User: The target is a bacterial Clp ATPase C-terminal domain-containing protein: MLSKDDLEKIVEIQLEHLSKRLREKHINVEFTDNAKKQLMDEGYDPAFGARPLKRTIQQRLENRLAAELLEGKFAPGDSIKIDADGHSFKFEKIN

The starting design is an 84-residue minibinder: MTARERVEQIGREAMITLEIVAAVMEPEDAGKLVRGYADAKSAEDFRRALEPVDLPPEIKRELVKFYRRVKRQQREAIRNGAAQ

A model of the two together, with the target as the first chain:
């Protein structure tokens, strides 16, 4: 069974992969501890461990970010803070 | 800035946005997205190009809305240049 520390490390690795791709396109993202915690909660299954995490990140972050970019809420050069409240994720421009 | 220059700038900014969206996708789907956008001659062409792309339907609808918005901005730039 994965420890909480192990799951957190897996989350951070996956988020760094996403951050690196966006940084190459001149978008900086910052994840709050709340956002990481919610990803851990949603991306962990007792039967499958952390296997659902990649899909959770795609569904909750990547697809949502794509939608907000397409709506014009963010532009290249922006810094984005990604937070969570236990139910939903919040994307906010911080520059 | 001339109308031509404004149209080209709008197009470049749109492509930058599209490439960022593509950066969070699988490479095969990202290629289809970018090529489909570049080759489309209408919003309907783009919608059809998106059919084989592995994205949720709501994101595909946002992509088509984005396409329409960009083309509208380019038409407005031409119209404003012609009014001068």
């Amino acid at each position: 069974m994965l420890s909480k520390d192990d799951l957190e490390k897996i989350v951070e690795i996956q988020l760094e992969h996403l951050s690196k791709r966006l940084r190459e396109k001149h978008i900086n993202v910052e994840f709050t501890d709340n956002a990481k915690k919610q990803l851990m909660d949603e991306g962990y299954d007792p039967a499958f461990g952390a296997r659902p995490l990649k899909r959770t990140i795609q569904q909750r972050l990547e697809n949502r970010l794509a939608a907000e970019l397409l709506e014009g809420k963010f532009a290249p050069g922006d810094s984005i803070k990604i937070d969570a409240d236990g139910h939903s994720f919040k994307f906010e421009k911080i520059n | 800035m001339t109308a031509r220059e404004r149209v080209e700038q709008i197009g470049r900014e749109a492509m930058i946005t599209l490439e960022i969206v593509a950066a969070v996708m699988e490479p095969e789907d990202a290629g289809k997205l970018v090529r489909g956008y570049a080759d489309a001659k209408s919003a309907e062409d783009f919608r059809r190009a998106l059919e084989p792309v592995d994205l949720p339907p709501e994101i595909k609808r946002e992509l088509v809305k984005f396409y329409r918005r960009v083309k509208r901005q380019q038409r407005e730039a031409i119209r404003n240049g012609a009014a001068q």

Where do they meet?

Reply: The site is mostly helical. The target offers nonpolar side chains, including L18, L22, I27, A66, L69, L70 and P76, alongside charged R21, K25, E62 and E71. The binder approaches mainly with helices 1 and 4. All structures and effects on binding here are computed estimates, untested by experiment.

User: Were the binder to carry I20V, how would it fare against the target?

Reply: Likely on par with the parent sequence, meaning the best design so far, which stays unchanged. On binder helix 1, I20 rests against target K25, I27, L69 and P76, and valine, also branched and nonpolar, reaches the same residues. A salt bridge appears between binder D54 and target R55, without a net predicted benefit.

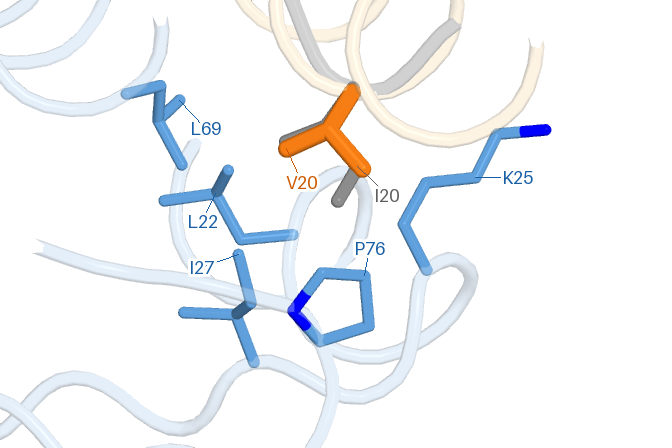
I20V beside target L22, K25, I27, L69 and P76, with the old side chain gray, the new one orange and target residues blue. Each close-up shows one of several predicted models, with close polar atoms joined by dashes; the text goes by what most predictions agree on, which may be fewer bonds.

User: Does F66W weaken the interaction?

Reply: Yes, it is predicted to weaken it, so F66 stays. Either ring on binder helix 4 lies against target L70, but with tryptophan, binder V21 loses target L69. The larger ring may disturb how helix 1 sits.

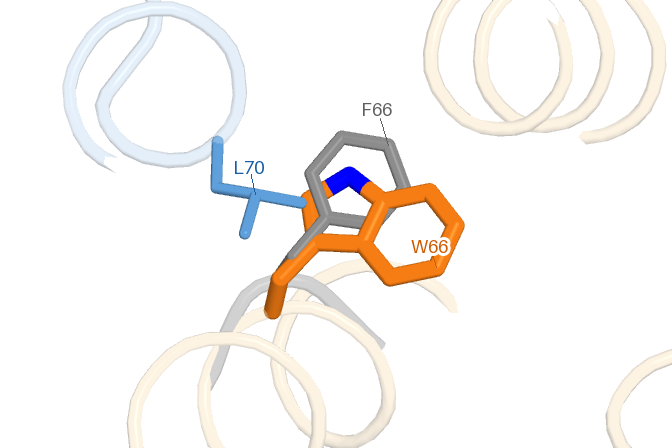
F66W beside target L70.

User: Does V24D improve affinity?

Reply: No, predicted affinity drops sharply. V24, on binder helix 1, nestles against target L18, L22 and E62, whereas the aspartate variant cannot be placed reliably. A negative charge is probably costly between leucines and beside a glutamate.

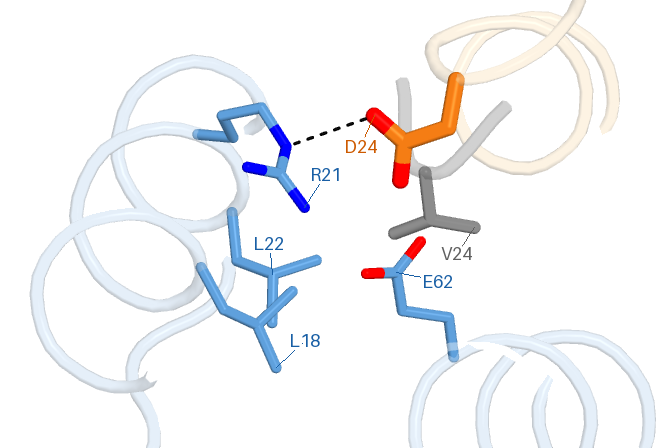
V24D among target L18, R21, L22 and E62.

User: Determine whether binding rises after E62F in the binder.

Reply: No, predicted binding falls. The helix 4 glutamate touches target L70 and sits near the like charge of target E71. Phenylalanine removes that repulsion and meets target A67, L70 and E71. That looks favorable, so the contacts do not explain the decline.

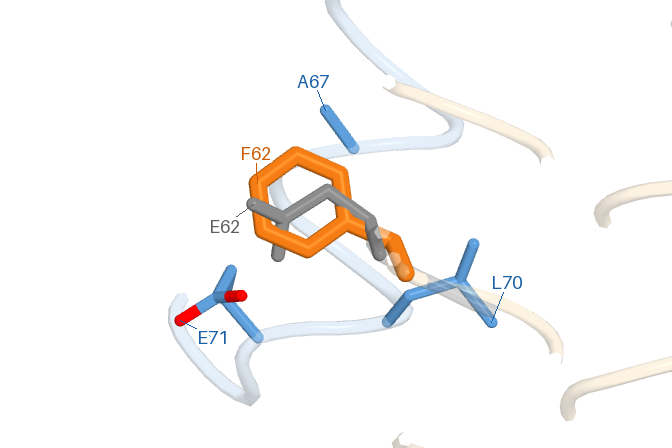
Binder E62F beside target A67, L70 and E71.

User: Is I20D expected to increase affinity?

Reply: No, a large decrease is expected. Binder I20 covers target K25, I27, L69 and P76, while aspartate leaves the bound arrangement uncertain. Since valine is tolerated, this position seems to need nonpolar character, despite the nearby lysine.

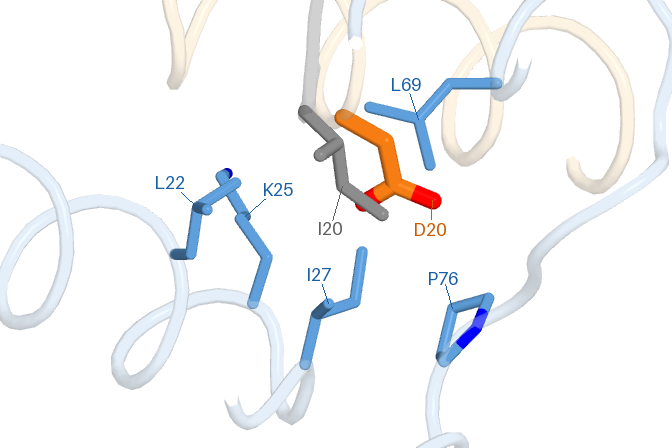
I20D with target L22, K25, I27, L69 and P76.

User: Is I16L likely to hurt the interaction?

Reply: No, the modelled interaction stays about the same, and the mutation is not kept. I16, on binder helix 1, leans on target P76, which leucine only grazes. Rearranging the same nonpolar bulk apparently matters little here.

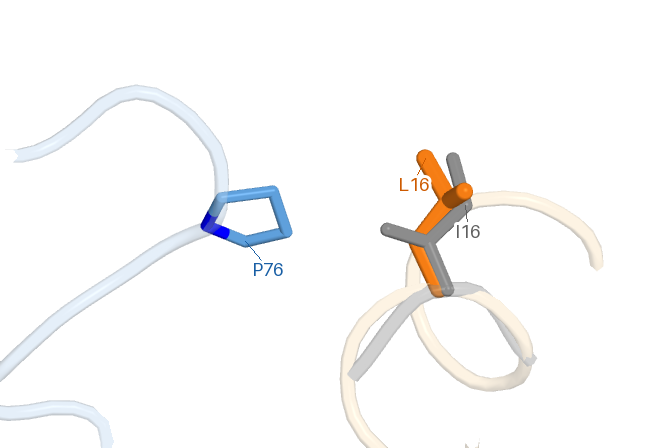
I16L beside target P76.

User: How would a V24N variant fare relative to the parent sequence?

Reply: It is predicted to fare far worse. Valine's fit against target L18, L22 and E62 gives way to a complex with no dependable arrangement. Asparagine is neutral, so aspartate's charge is probably not the whole problem: burying a polar group here seems costly in itself.

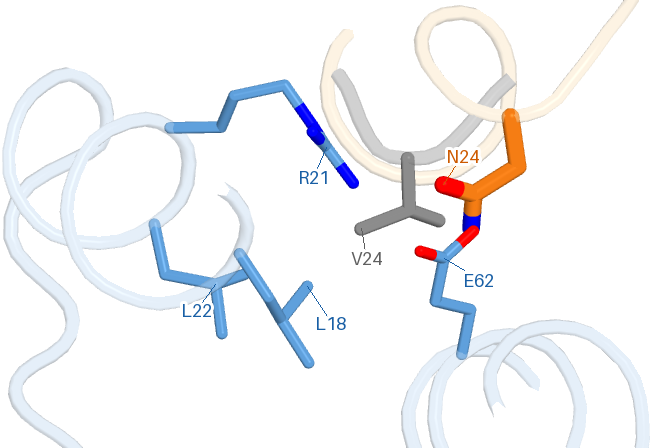
V24N among target L18, R21, L22 and E62.

User: Does A23G weaken the interaction?

Reply: Yes, weaker binding is predicted. On binder helix 1, A23 touches target K25 and hydrogen-bonds through its backbone to target R21. With glycine, the binder's placement becomes uncertain. Losing the methyl group and loosening the helix could undermine both contacts.

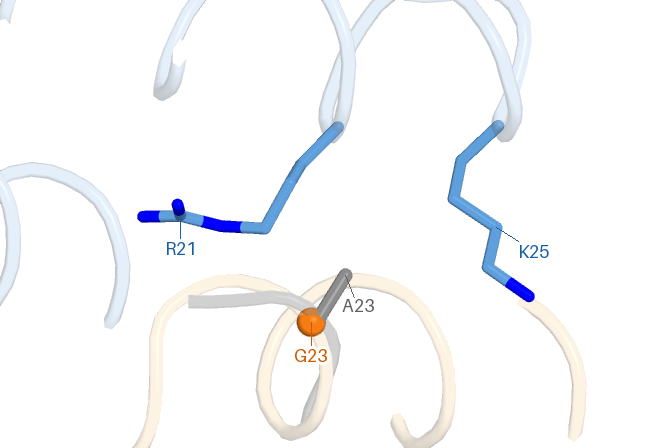
A23G beside target R21 and K25.

User: Does affinity improve with V24W?

Reply: No, computed affinity drops. Tryptophan keeps valine's contacts with target L18, L22 and E62 and adds L65 and A66. However, binder I20 loses target L69 and P76, and binder V21 also loses L69. The bulky ring seems to gain its reach by lifting its neighbors away.

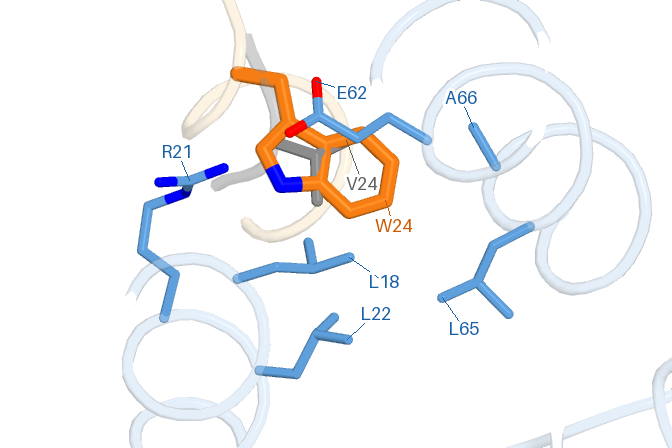
V24W among target L18, R21, L22, E62, L65 and A66.

User: Determine whether binding rises after L63A.

Reply: Yes, predicted binding rises greatly, and this variant becomes the parent sequence. Alanine, on binder helix 4, touches target L70 as leucine does, and binder E62 now rests against target E71. The smaller side chain may relieve crowding and let the helix settle, although the modest contact change does not by itself explain so large a gain.

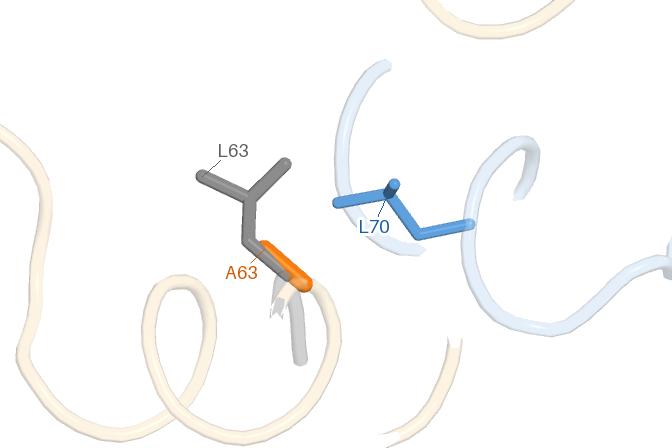
L63A beside target L70.

User: Is D54E expected to increase the affinity of this new parent sequence?

Reply: No, essentially no change is expected, so D54 stays. This binder loop residue only brushes target Q58, and glutamate finds no lasting partner. Lengthening an acidic side chain at the interface's edge appears to offer little.

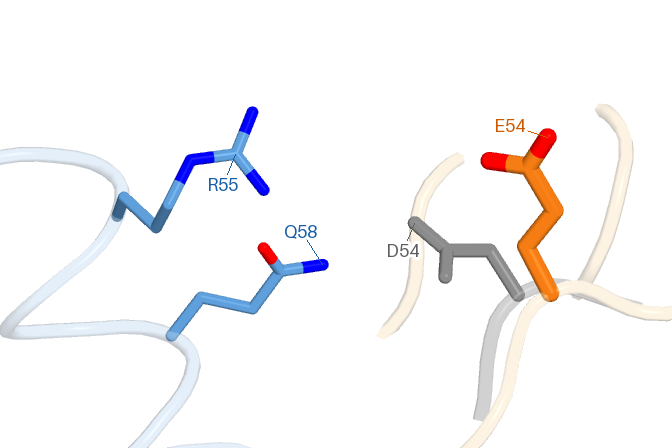
D54E near target R55 and Q58.

User: Is A23W likely to hurt the interaction?

Reply: Yes, it is predicted to hurt. Alanine touches target K25 and uses its own backbone to hydrogen-bond to target R21. Tryptophan lies against both and bonds to R21's backbone instead. Binder V24 gains a backbone hydrogen bond to target R21, and binder I59 reaches target A66, but binder I20, V24 and P56 lose target L69, L22 and N63, respectively. The ring probably shifts the binder into a poorer fit.

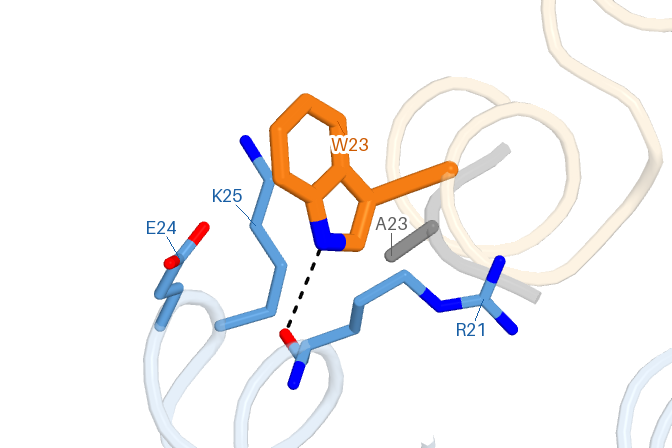
A23W beside target R21, E24 and K25.

User: Were the binder to carry V24I, how would it fare?

Reply: Likely on par with the parent sequence, so the mutation is not carried forward. Isoleucine retains valine's contacts with target L18, L22 and E62 and extends to L65 and A66. Its nonpolar character seems suitable, but the added contact brings no clear predicted gain.

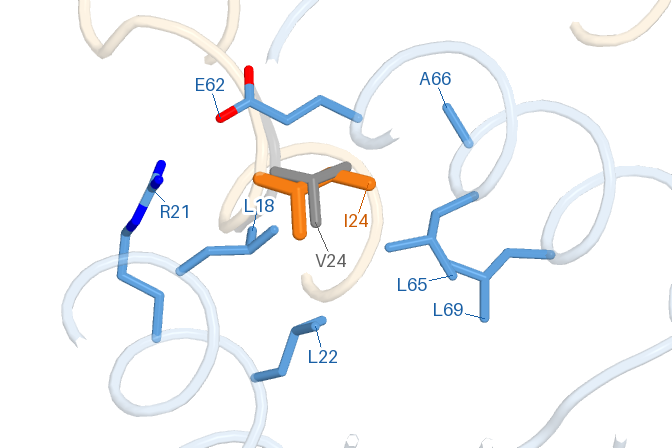
V24I among target L18, L22, E62, L65 and A66.

User: Does A63K weaken the interaction?

Reply: Yes, the modelled interaction weakens, and A63 stays. Alanine sits against target L70, whereas lysine only skims target A66 and L70. Binder T17 gains target L70, but binder E62 loses target L70 and E71, and binder P56 loses target N63. As with leucine, a long side chain seems to fit poorly here, and charge may add to the cost.

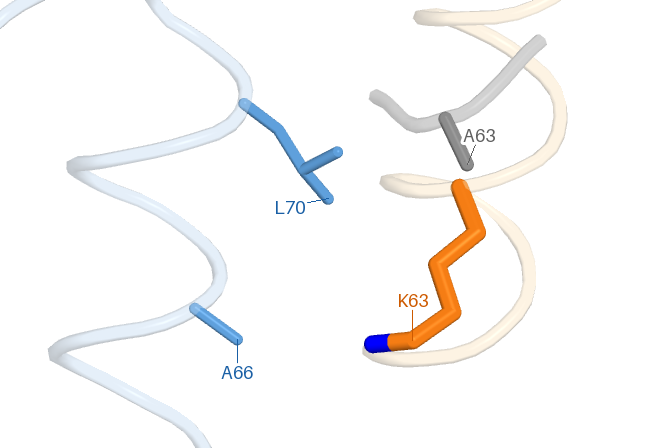
A63K beside target A66 and L70.

User: Does V24L improve affinity?

Reply: Yes, predicted affinity improves, and V24L joins L63A in the parent sequence. Leucine gives up valine's contact with target L18, keeps L22 and E62, and adds L65 and A66. Isoleucine reaches those too, so shape may be what counts. Leucine branches farther from the backbone and generally suits a helix better.

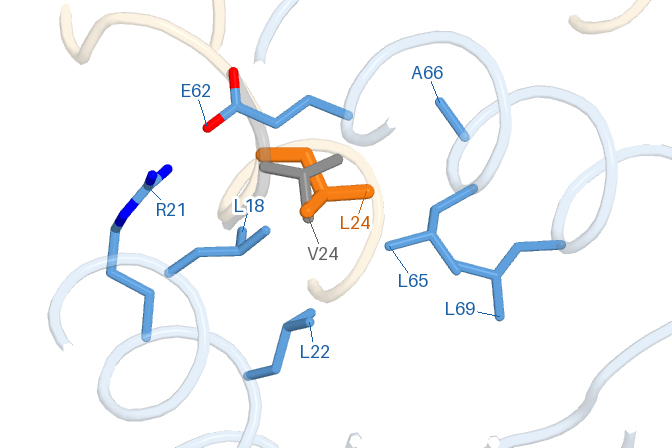
V24L among target L18, L22, E62, L65 and A66.

User: Determine whether binding rises after A49R.

Reply: No, computed binding stays flat, and the parent sequence keeps A49. Neither alanine nor arginine at this position on binder helix 3 makes a persistent contact with the target, which probably explains why the added size and charge matter little.

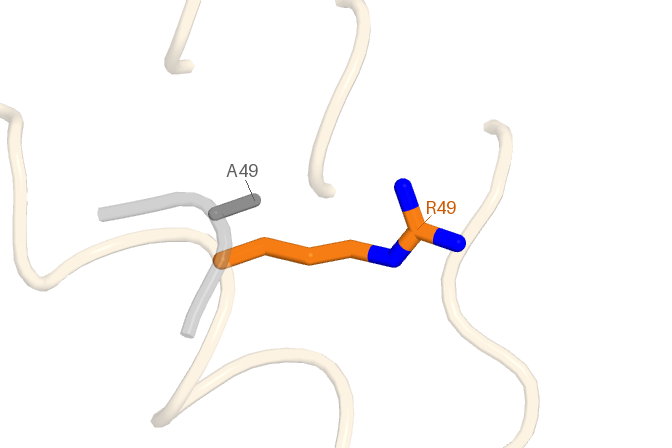
A49R, with no target residue close enough to be drawn.

User: Is I16A expected to increase affinity?

Reply: Yes, an increase is expected, and I16A enters the parent sequence. Alanine still meets target P76, while binder I20 loses target K25. Since leucine performs like isoleucine, reduced bulk may help helix 1 sit against this target loop, though the contacts alone do not establish why.

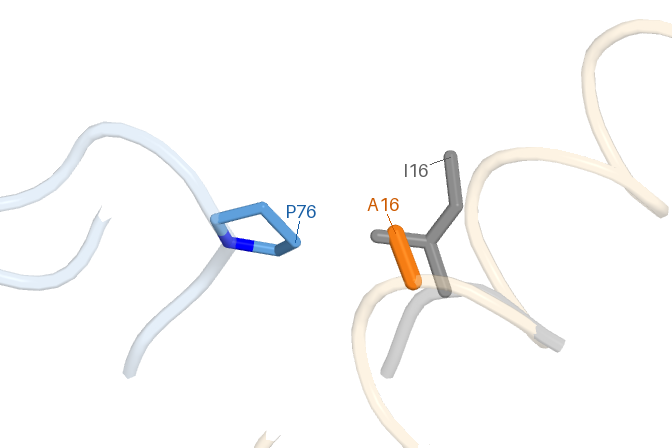
I16A beside target P76.

User: Is V21A likely to hurt the interaction?

Reply: Yes, weaker binding is expected, so V21 stays. On binder helix 1, valine spans target A66, L69 and L70, and alanine no longer reaches L69. Binder E19 also loses its salt bridge to target K25, and binder A63 loses target L70. Binder I20 regains target K25 and binder E58 forms a salt bridge with target R64, but these apparently cannot compensate. This position seems to need valine's nonpolar bulk.

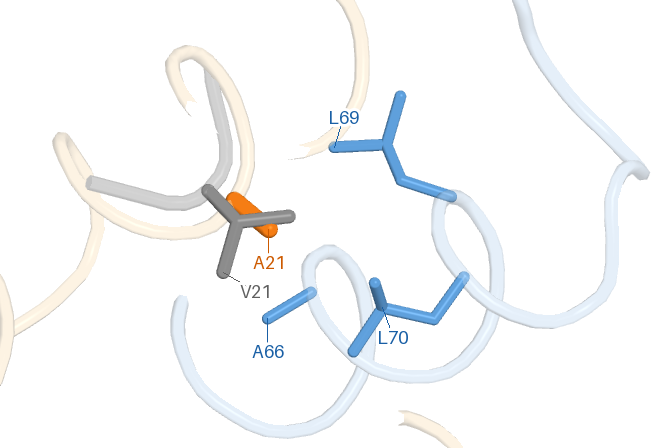
V21A beside target A66, L69 and L70.

User: Which variant ranks highest overall?

Reply: I16A+V24L+L63A, which is predicted to bind far better than the starting design and has a confidently modelled interface. Its sequence is: MTARERVEQIGREAMATLEIVAALMEPEDAGKLVRGYADAKSAEDFRRALEPVDLPPEIKREAVKFYRRVKRQQREAIRNGAAQ

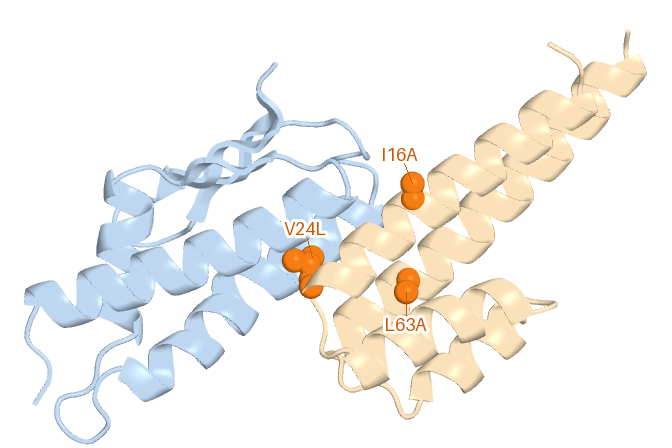
The whole I16A+V24L+L63A complex, with the target pale blue, the binder pale orange and the mutated side chains as orange spheres.

User: What does this target want from a binder?

Reply: The predictions favor medium-sized nonpolar side chains at the center of binder helix 1: isoleucine or valine at 20 against target I27, L69 and P76; valine at 21 against target A66, L69 and L70; and leucine at 24 against target L22, E62, L65 and A66. Around these, they favor alanine at binder positions 16, 23 and 63.

On helix 4, binder E62, A63 and F66 gather around target L70, while binder I59 and the loop residue P56 meet target N63. Polar contacts complete the modelled interface: binder E19 pairs with target K25, the binder's A23 backbone bonds to target R21, and binder R69 bonds to the backbone of target L70.

In the binder, the predictions most strongly disfavor aspartate at 20 and aspartate or asparagine at 24. They also argue against tryptophan at 23, 24 or 66, phenylalanine at 62, leucine or lysine at 63, and trimming to alanine at 21 or glycine at 23. Overall, they favor matching each side chain's size and shape to its place over simply adding contacts.